User: The target is a dinitrogenase iron-molybdenum cofactor biosynthesis domain-containing protein from Eubacteriales, possibly just one domain of it.

Target sequence: MRMAISTGGRNFDKFVYARFGRSPYFLFCDSDDPQGTGDYQENPSLLGIDGAGIVVADFVAKEKVDVLITGRLGRNALKVIQAMNILAYTAPETMTLMEAIMAWKEGRLTQISESGARSSKMDVLNNV

Starting minibinder, 63 residues: SEEEEEEEDDESTKQAKKMIKILEKMYKRYGESNPRIKKVLPALLKSAKKALAKQEAAKAAKQ

Backbone model:
Amino acid sequence: MRMAISTGGRNFDKFVYARFGRSPYFLFCDSDDPQGTGDYQENPSLLGIDGAGIVVADFVAKEKVDVLITGRLGRNALKVIQAMNILAYTAPETMTLMEAIMAWKEGRLTQISESGARSSKMDVLNNV
Amino acid sequence: SEEEEEEEDDESTKQAKKMIKILEKMYKRYGESNPRIKKVLPALLKSAKKALAKQEAAKAAKQ
């Protein structure tokens, strides 16, 4: 499956980043060969363009991702992610990228639902 | 005086306008082929435009 994972760095020893919309980087990879297909891309919203999770959700969706792993996801960003048929999972920021991928493969990550997503009046404009 | 000559300089306002533009592009890109996007994006656009109007009103009041 094609995966996206929020992270603060550019290698598999770096950690999952907690806030989806504010993540410095995203790892994109194939779940069957993470190390051979890994591609780290900068979050475009952190370059002074936009900080809202919707912008980042569009960025992730354009990569034709099947699975998203992040710490927290805003309610409005989740609506877009779900509408694009992307399955979102939560992982703690104490997991490395490799640990999070393996935890997902083993069915140990919890899927993010609307009841678990953060709610904000400013989600559309700012972050999460 | 506390006048502000820059009505277009606010980074927050620029980001809000870019957000609305992105949502409109997503609607054009997916809205006819994806029923979920057709349902979700109009509500998000309405919220974003309302929030932008509130920010612009607040800035006008500071002039």

What site does the binder occupy?

Expert: It lays two helices across a mostly helical surface, where the target's nonpolar Ile54, Val55, Ala83 and Met84 lie alongside its charged Asp58 and Lys62. All structures and binding outcomes here are predictions, with no experiment behind them. Each round starts from the parent sequence, meaning the best design so far.

User: What does R29H do in helix 1?

Expert: It is predicted to impair binding. Binder Arg29 forms a salt bridge with target Asp58, and with histidine the binder cannot be placed reliably. Histidine is shorter and mostly neutral, so it probably cannot sustain that pairing.

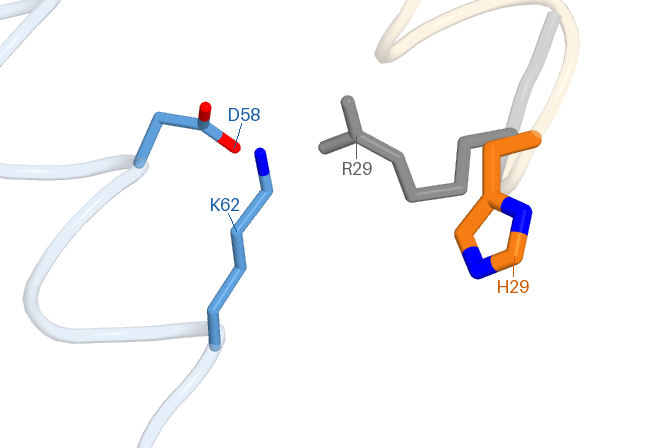
R29H beside target Asp58 and Lys62, with the old side chain gray, the new one orange and target residues blue. Throughout, dashed lines are the polar contacts of just the one model drawn; the text follows the consensus of the predictions, so the two can differ.

User: And M26H, a turn earlier?

Expert: Predicted affinity falls. Binder Met26 rests against target Asp58, whereas the variant has no dependable bound arrangement. A polar ring may fit this spot less well than a flexible, nonpolar chain.

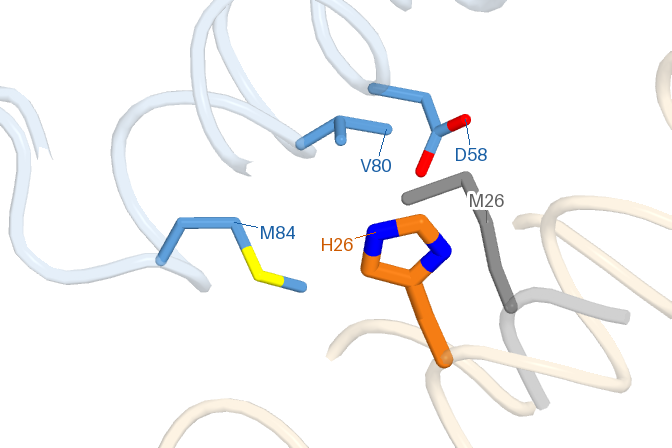
M26H with target Asp58, Val80 and Met84.

User: What about E11D and K18N in helix 1, with L44F in helix 2?

Expert: The combination underperforms in silico. In the parent sequence, Glu11 has no lasting contact, Lys18 grazes target Ile49, and Leu44 lies against target Asn76. The variant's position is uncertain, and no single substitution can be blamed.

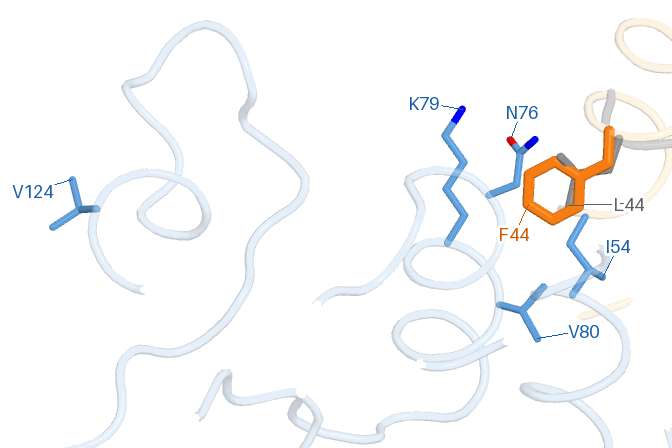
L44F among target Ile54, Asn76, Lys79, Val80 and Val124.

User: How does E11D fare with Q15M and I37E?

Expert: This round is a predicted loss, again without a trustworthy pose. Binder Gln15 originally meets target Ile49 and Asp50, while binder Ile37, in helix 2, meets target Ala83 and Met84. A charge on that nonpolar patch is plausibly costly, though I37E is not tested alone.

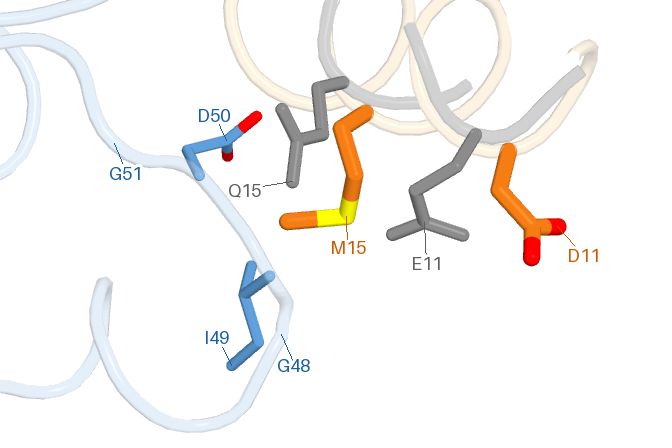
Q15M and E11D, with the variant laid onto the earlier design's pose, near target Gly48, Ile49, Asp50 and Gly51.

User: Suppose helix 1 takes M19R, L23V and M26Y together.

Expert: They are predicted to destabilize the complex. Binder Met19 and Leu23 both cover target Ile54, and binder Met26 touches target Asp58. Adding charge, shortening a side chain and inserting a ring could each disturb this packing, but the variant is too uncertainly placed to say which does.

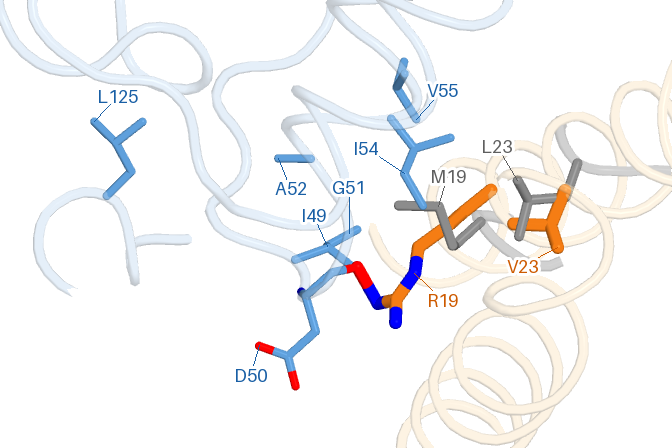
M19R and L23V with target Ile49, Asp50, Gly51, Ala52, Ile54, Val55 and Leu125.

User: What happens with I37M, S47D and K50D in helix 2?

Expert: Predicted affinity rises sharply, and this becomes the parent sequence. Binder Met37 covers target Ala83 and Met84 as isoleucine does, and binder positions 47 and 50 have no stable contact before or after. Elsewhere, binder Met26 now reaches target Ile54, and binder Tyr30 hydrogen-bonds to target Asp58. The helices may settle more snugly, but the credit belongs to the three substitutions as a group.

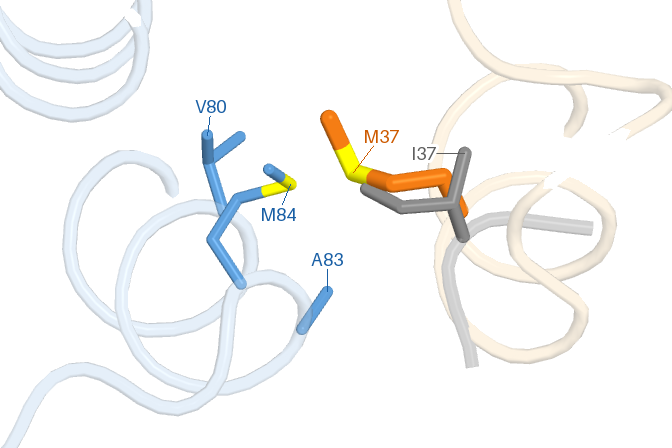
I37M beside target Val80, Ala83 and Met84.

User: How does R29K compare with that?

Expert: It underperforms in silico. Lysine keeps the salt bridge to target Asp58 and avoids arginine's closeness to the positive target Lys62, but binder Met26 loses a contact with target Val80. Since histidine also fares worse, arginine's reach and shape may matter as well as its charge.

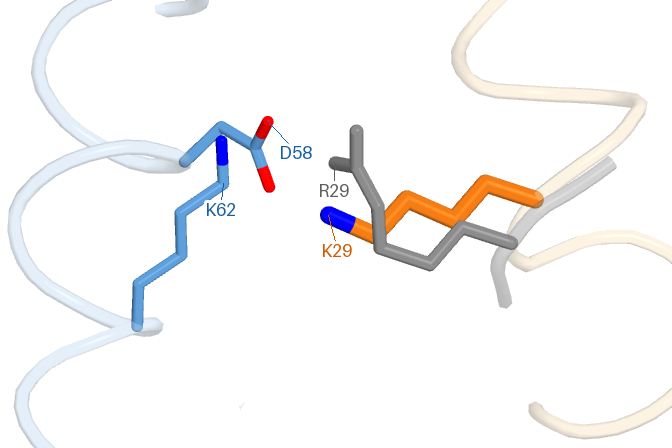
R29K near target Asp58 and Lys62.

User: What about D10K and Q15K in helix 1, plus A51V in helix 2?

Expert: Together they give a predicted gain, and all three are carried forward. None of the replaced residues holds a steady contact at this stage. Binder Lys15 now lies against target Leu125 and binder Val51 against target Lys121 and Met122, while binder Lys10 stays free.

The binder's Met19 also reaches target Leu125, and its Asp50 meets target Lys121, although its Lys46 comes near that same positive charge. Broader packing on this target helix probably helps, but the individual contributions are unresolved.

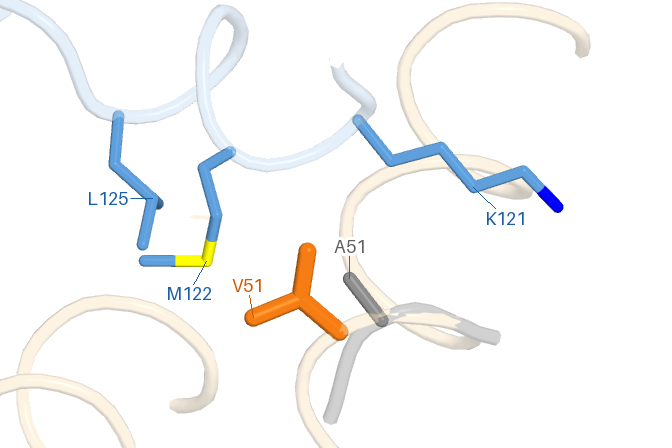
A51V, with the old binder laid onto the new pose, beside target Lys121, Met122 and Leu125.

User: What follows from Y30N in helix 1?

Expert: The substitution is predicted to impair binding. Binder Tyr30 hydrogen-bonds to target Asp58 and leans on target Met84, whereas asparagine only brushes Met84. Binder Arg36 also loses its hydrogen bond to target Asn85. Asparagine seems too short to serve both the polar and the nonpolar partner.

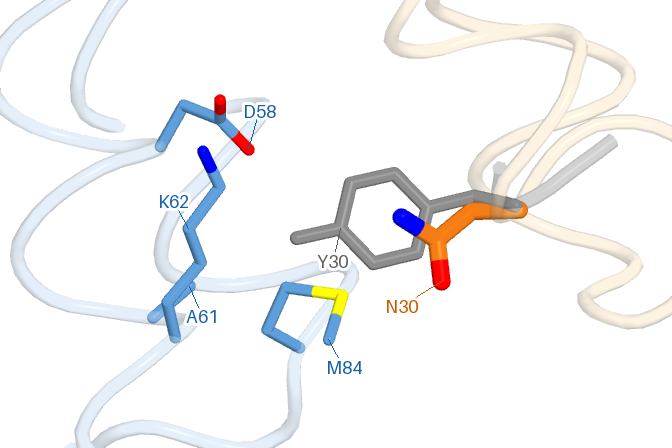
Y30N with target Asp58, Ala61, Lys62 and Met84.

User: And L44Q in helix 2?

Expert: It outperforms the parent sequence in silico and is kept. Binder Leu44 contacts target Ile54, Asn76 and Val124. Glutamine gives up Val124 but stays against Ile54 and hydrogen-bonds to the backbone of Asn76. The site appears to reward a side chain that packs with its stem and bonds with its tip.

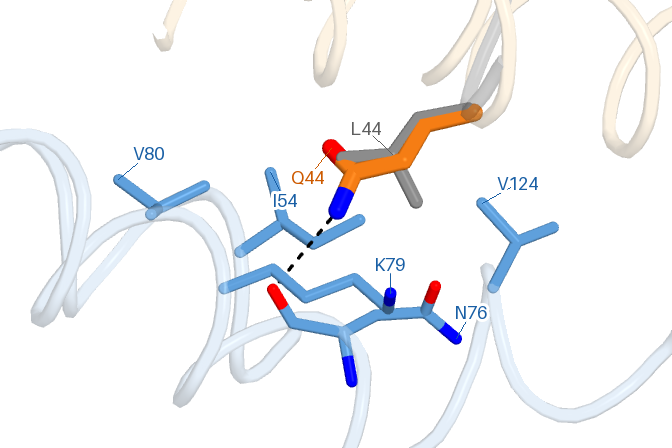
L44Q among target Ile54, Asn76, Lys79, Val80 and Val124.

User: What does K15M do in helix 1?

Expert: Predicted affinity falls steeply. Both side chains rest on target Leu125, and the only other difference is added packing of binder Gln44 against target Asn76. These contacts do not explain so large a loss.

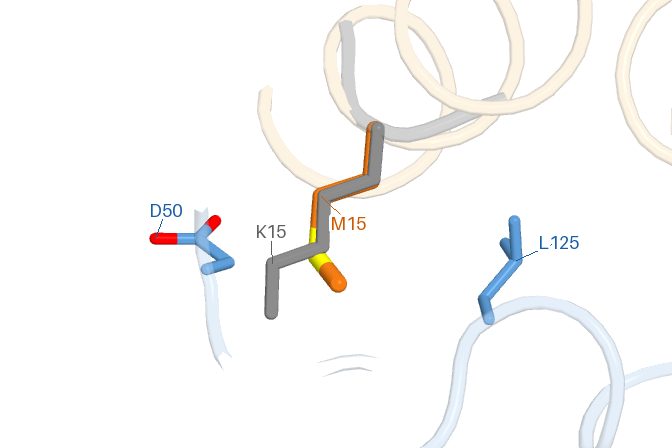
K15M near target Asp50 and Leu125.

User: How about K18F, a turn further along?

Expert: It brings a large predicted loss. Binder Lys18 has no regular partner, while phenylalanine reaches target Ile49. Meanwhile, binder Met19 leaves target Leu125, binder Gln44 shifts its packing from target Ile54 to Asn76, and binder Lys46 moves away from target Lys121. The ring may gain its contact at the expense of better packing, at least in this sequence.

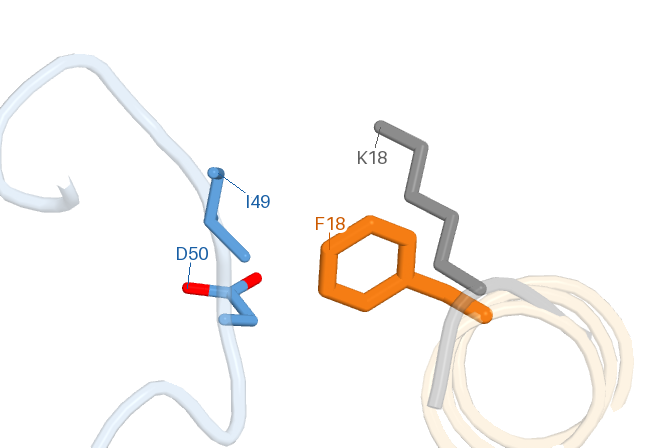
K18F beside target Ile49 and Asp50.

User: What is the effect of K49R in helix 2?

Expert: Predicted binding is essentially unchanged, so the parent sequence stays. Neither side chain engages the target consistently, and the positive charge is preserved.

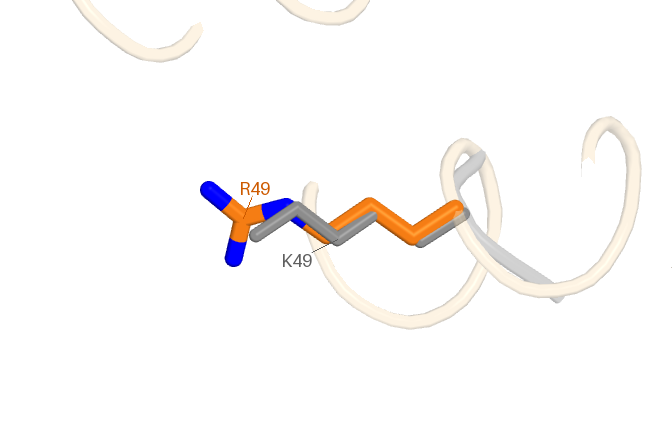
K49R, with no target residue close enough to be drawn.

User: What if K15M, K18F and Q44L are combined?

Expert: They are predicted to destabilize the complex severely. Binder Met15 keeps the contact with target Leu125, and binder Phe18 adds one with target Ile49. Binder Leu44 touches target Asn76 and Val124, without glutamine's backbone hydrogen bond or its packing on target Ile54. The binder's Lys46, Asp47 and Asp50 also draw away from target Lys121. The result agrees with the separate comparisons at all three positions.

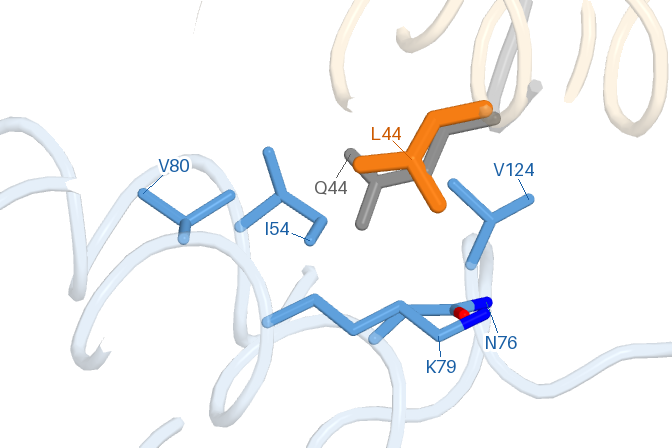
Q44L among target Ile54, Asn76, Lys79, Val80 and Val124.

User: How does P42E fare in helix 2?

Expert: It underperforms in silico, although neither residue has a persistent target contact. Binder Met19, Arg36 and Asp47 lose contacts with target Ile54, Asn85 and Val124, respectively, while binder Ala16, Arg36 and Gln44 gain packing on target Leu125, Gln82 and Asn76. Proline restricts the backbone, so it may help set how this helix lies.

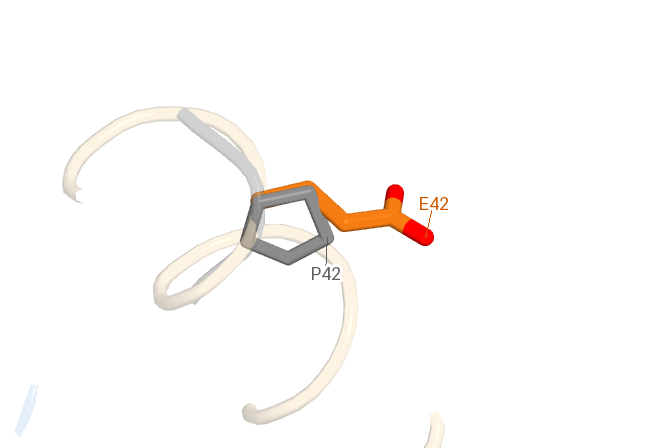
P42E, with no target residue near enough to show.

User: And Q44F?

Expert: Predicted affinity falls. Phenylalanine spreads across target Ile54, Asn76, Lys79, Val80 and Val124, but cannot make glutamine's hydrogen bond. Binder Met19 slips from target Ile54 to Val55, and binder Met26 loses target Val80. With leucine also trailing glutamine, the polar bond seems worth more here than nonpolar bulk.

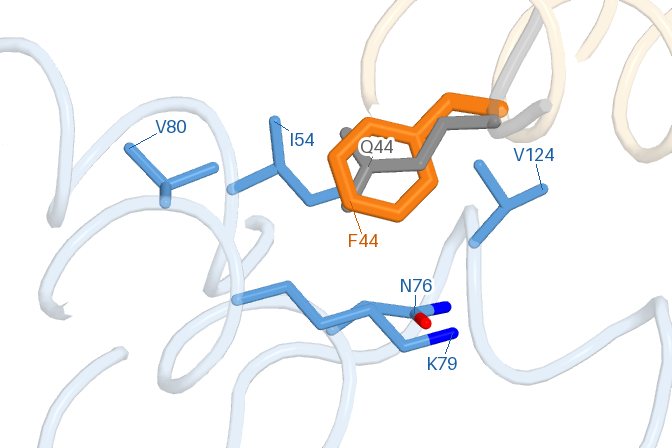
Q44F surrounded by target Ile54, Asn76, Lys79, Val80 and Val124.

User: What does E6L do, early in helix 1?

Expert: It performs about level with the parent sequence in silico and is not adopted. Binder position 6 stays off the interface with either side chain, which probably explains the tolerance.

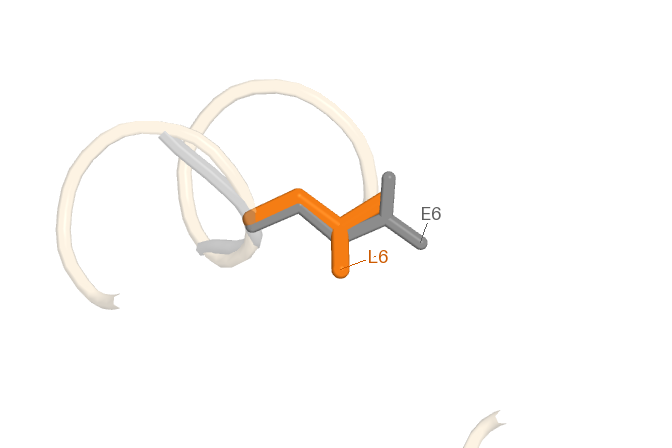
E6L, with no target residue within drawing range.

User: What about S12N, K18F and E24Q, all in helix 1?

Expert: Predicted affinity holds about steady, and the parent sequence is retained. Binder Ser12 skims target Met122 and Leu125, while asparagine settles against Met122. Binder Phe18 now meets target Asp50, binder position 24 remains unengaged, and binder Asp47 gains a salt bridge to target Lys121. Since K18F alone is a large predicted loss, its effect appears to depend on the accompanying substitutions, though neither can be singled out.

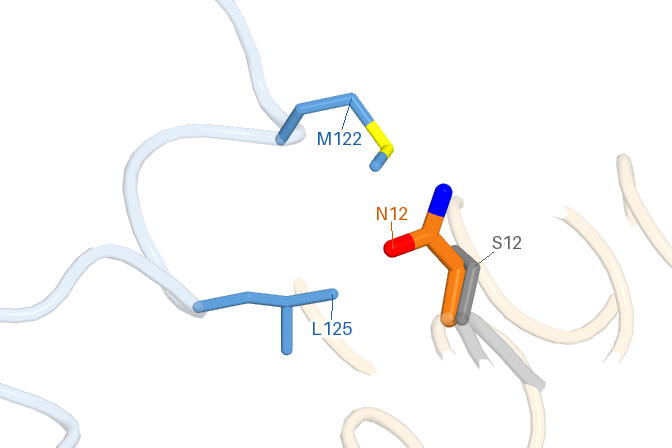
S12N beside target Met122 and Leu125.

User: How does I22A turn out in the same helix?

Expert: It is predicted to impair binding. Binder Ile22 sits against target Val55, which alanine scarcely reaches. The larger nonpolar side chain is probably needed to span that gap.

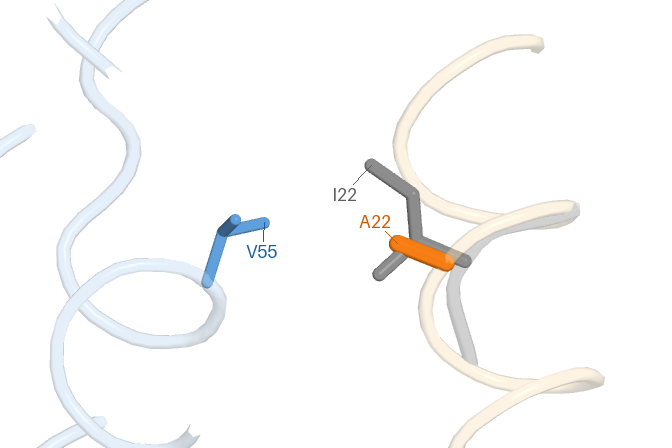
I22A next to target Val55.

User: Which design comes out best overall?

Expert: The one carrying D10K, Q15K, I37M, L44Q, S47D, K50D and A51V. It far outperforms the starting design in silico, and its interface is predicted with confidence.

Final sequence: SEEEEEEEDKESTKKAKKMIKILEKMYKRYGESNPRMKKVLPAQLKDAKDVLAKQEAAKAAKQ

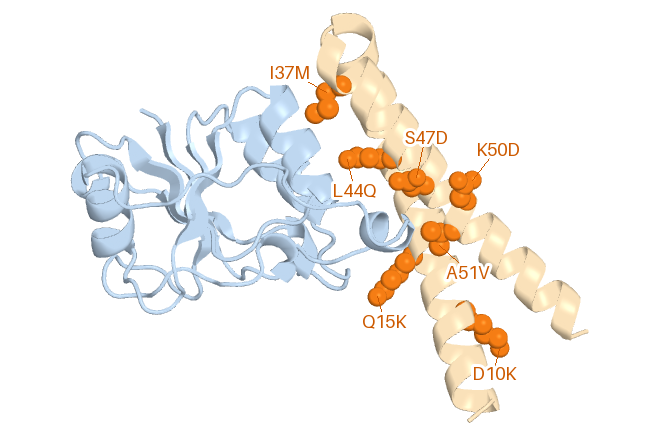
The whole final complex, with the target pale blue, the binder pale orange and the side chains that differ from the start as orange spheres.

User: So what does this target want from a binder?

Expert: On binder helix 1, the predictions favor nonpolar Met19, Ile22 and Met26, which together cover target Ile54, Val55, Val80 and Leu125. Beside them, binder Arg29 and Tyr30 hold target Asp58 through a salt bridge and a hydrogen bond. Lysine is strongly preferred to methionine at binder position 15.

In the binder's loop and helix 2, Asn34 and Arg36 hydrogen-bond around target Gln82, Ala83 and Asn85. The favored design has a nonpolar Met37 over target Val80, Ala83 and Met84, Val40 against target Lys79, and a polar Gln44 bonded to the backbone of target Asn76. Further along, binder Asp47 and Asp50 pair with target Arg118 and Lys121, and binder Val51 meets target Lys121 and Met122. Those three residues and Met37 are supported only as parts of combined substitutions.

The predictions argue against shrinking binder Ile22 or Tyr30, replacing Arg29, or placing histidine at 26 or glutamate at 42. They also disfavor leucine or phenylalanine at 44, and phenylalanine on its own at 18: a side chain that touches more of this target does not necessarily improve predicted binding.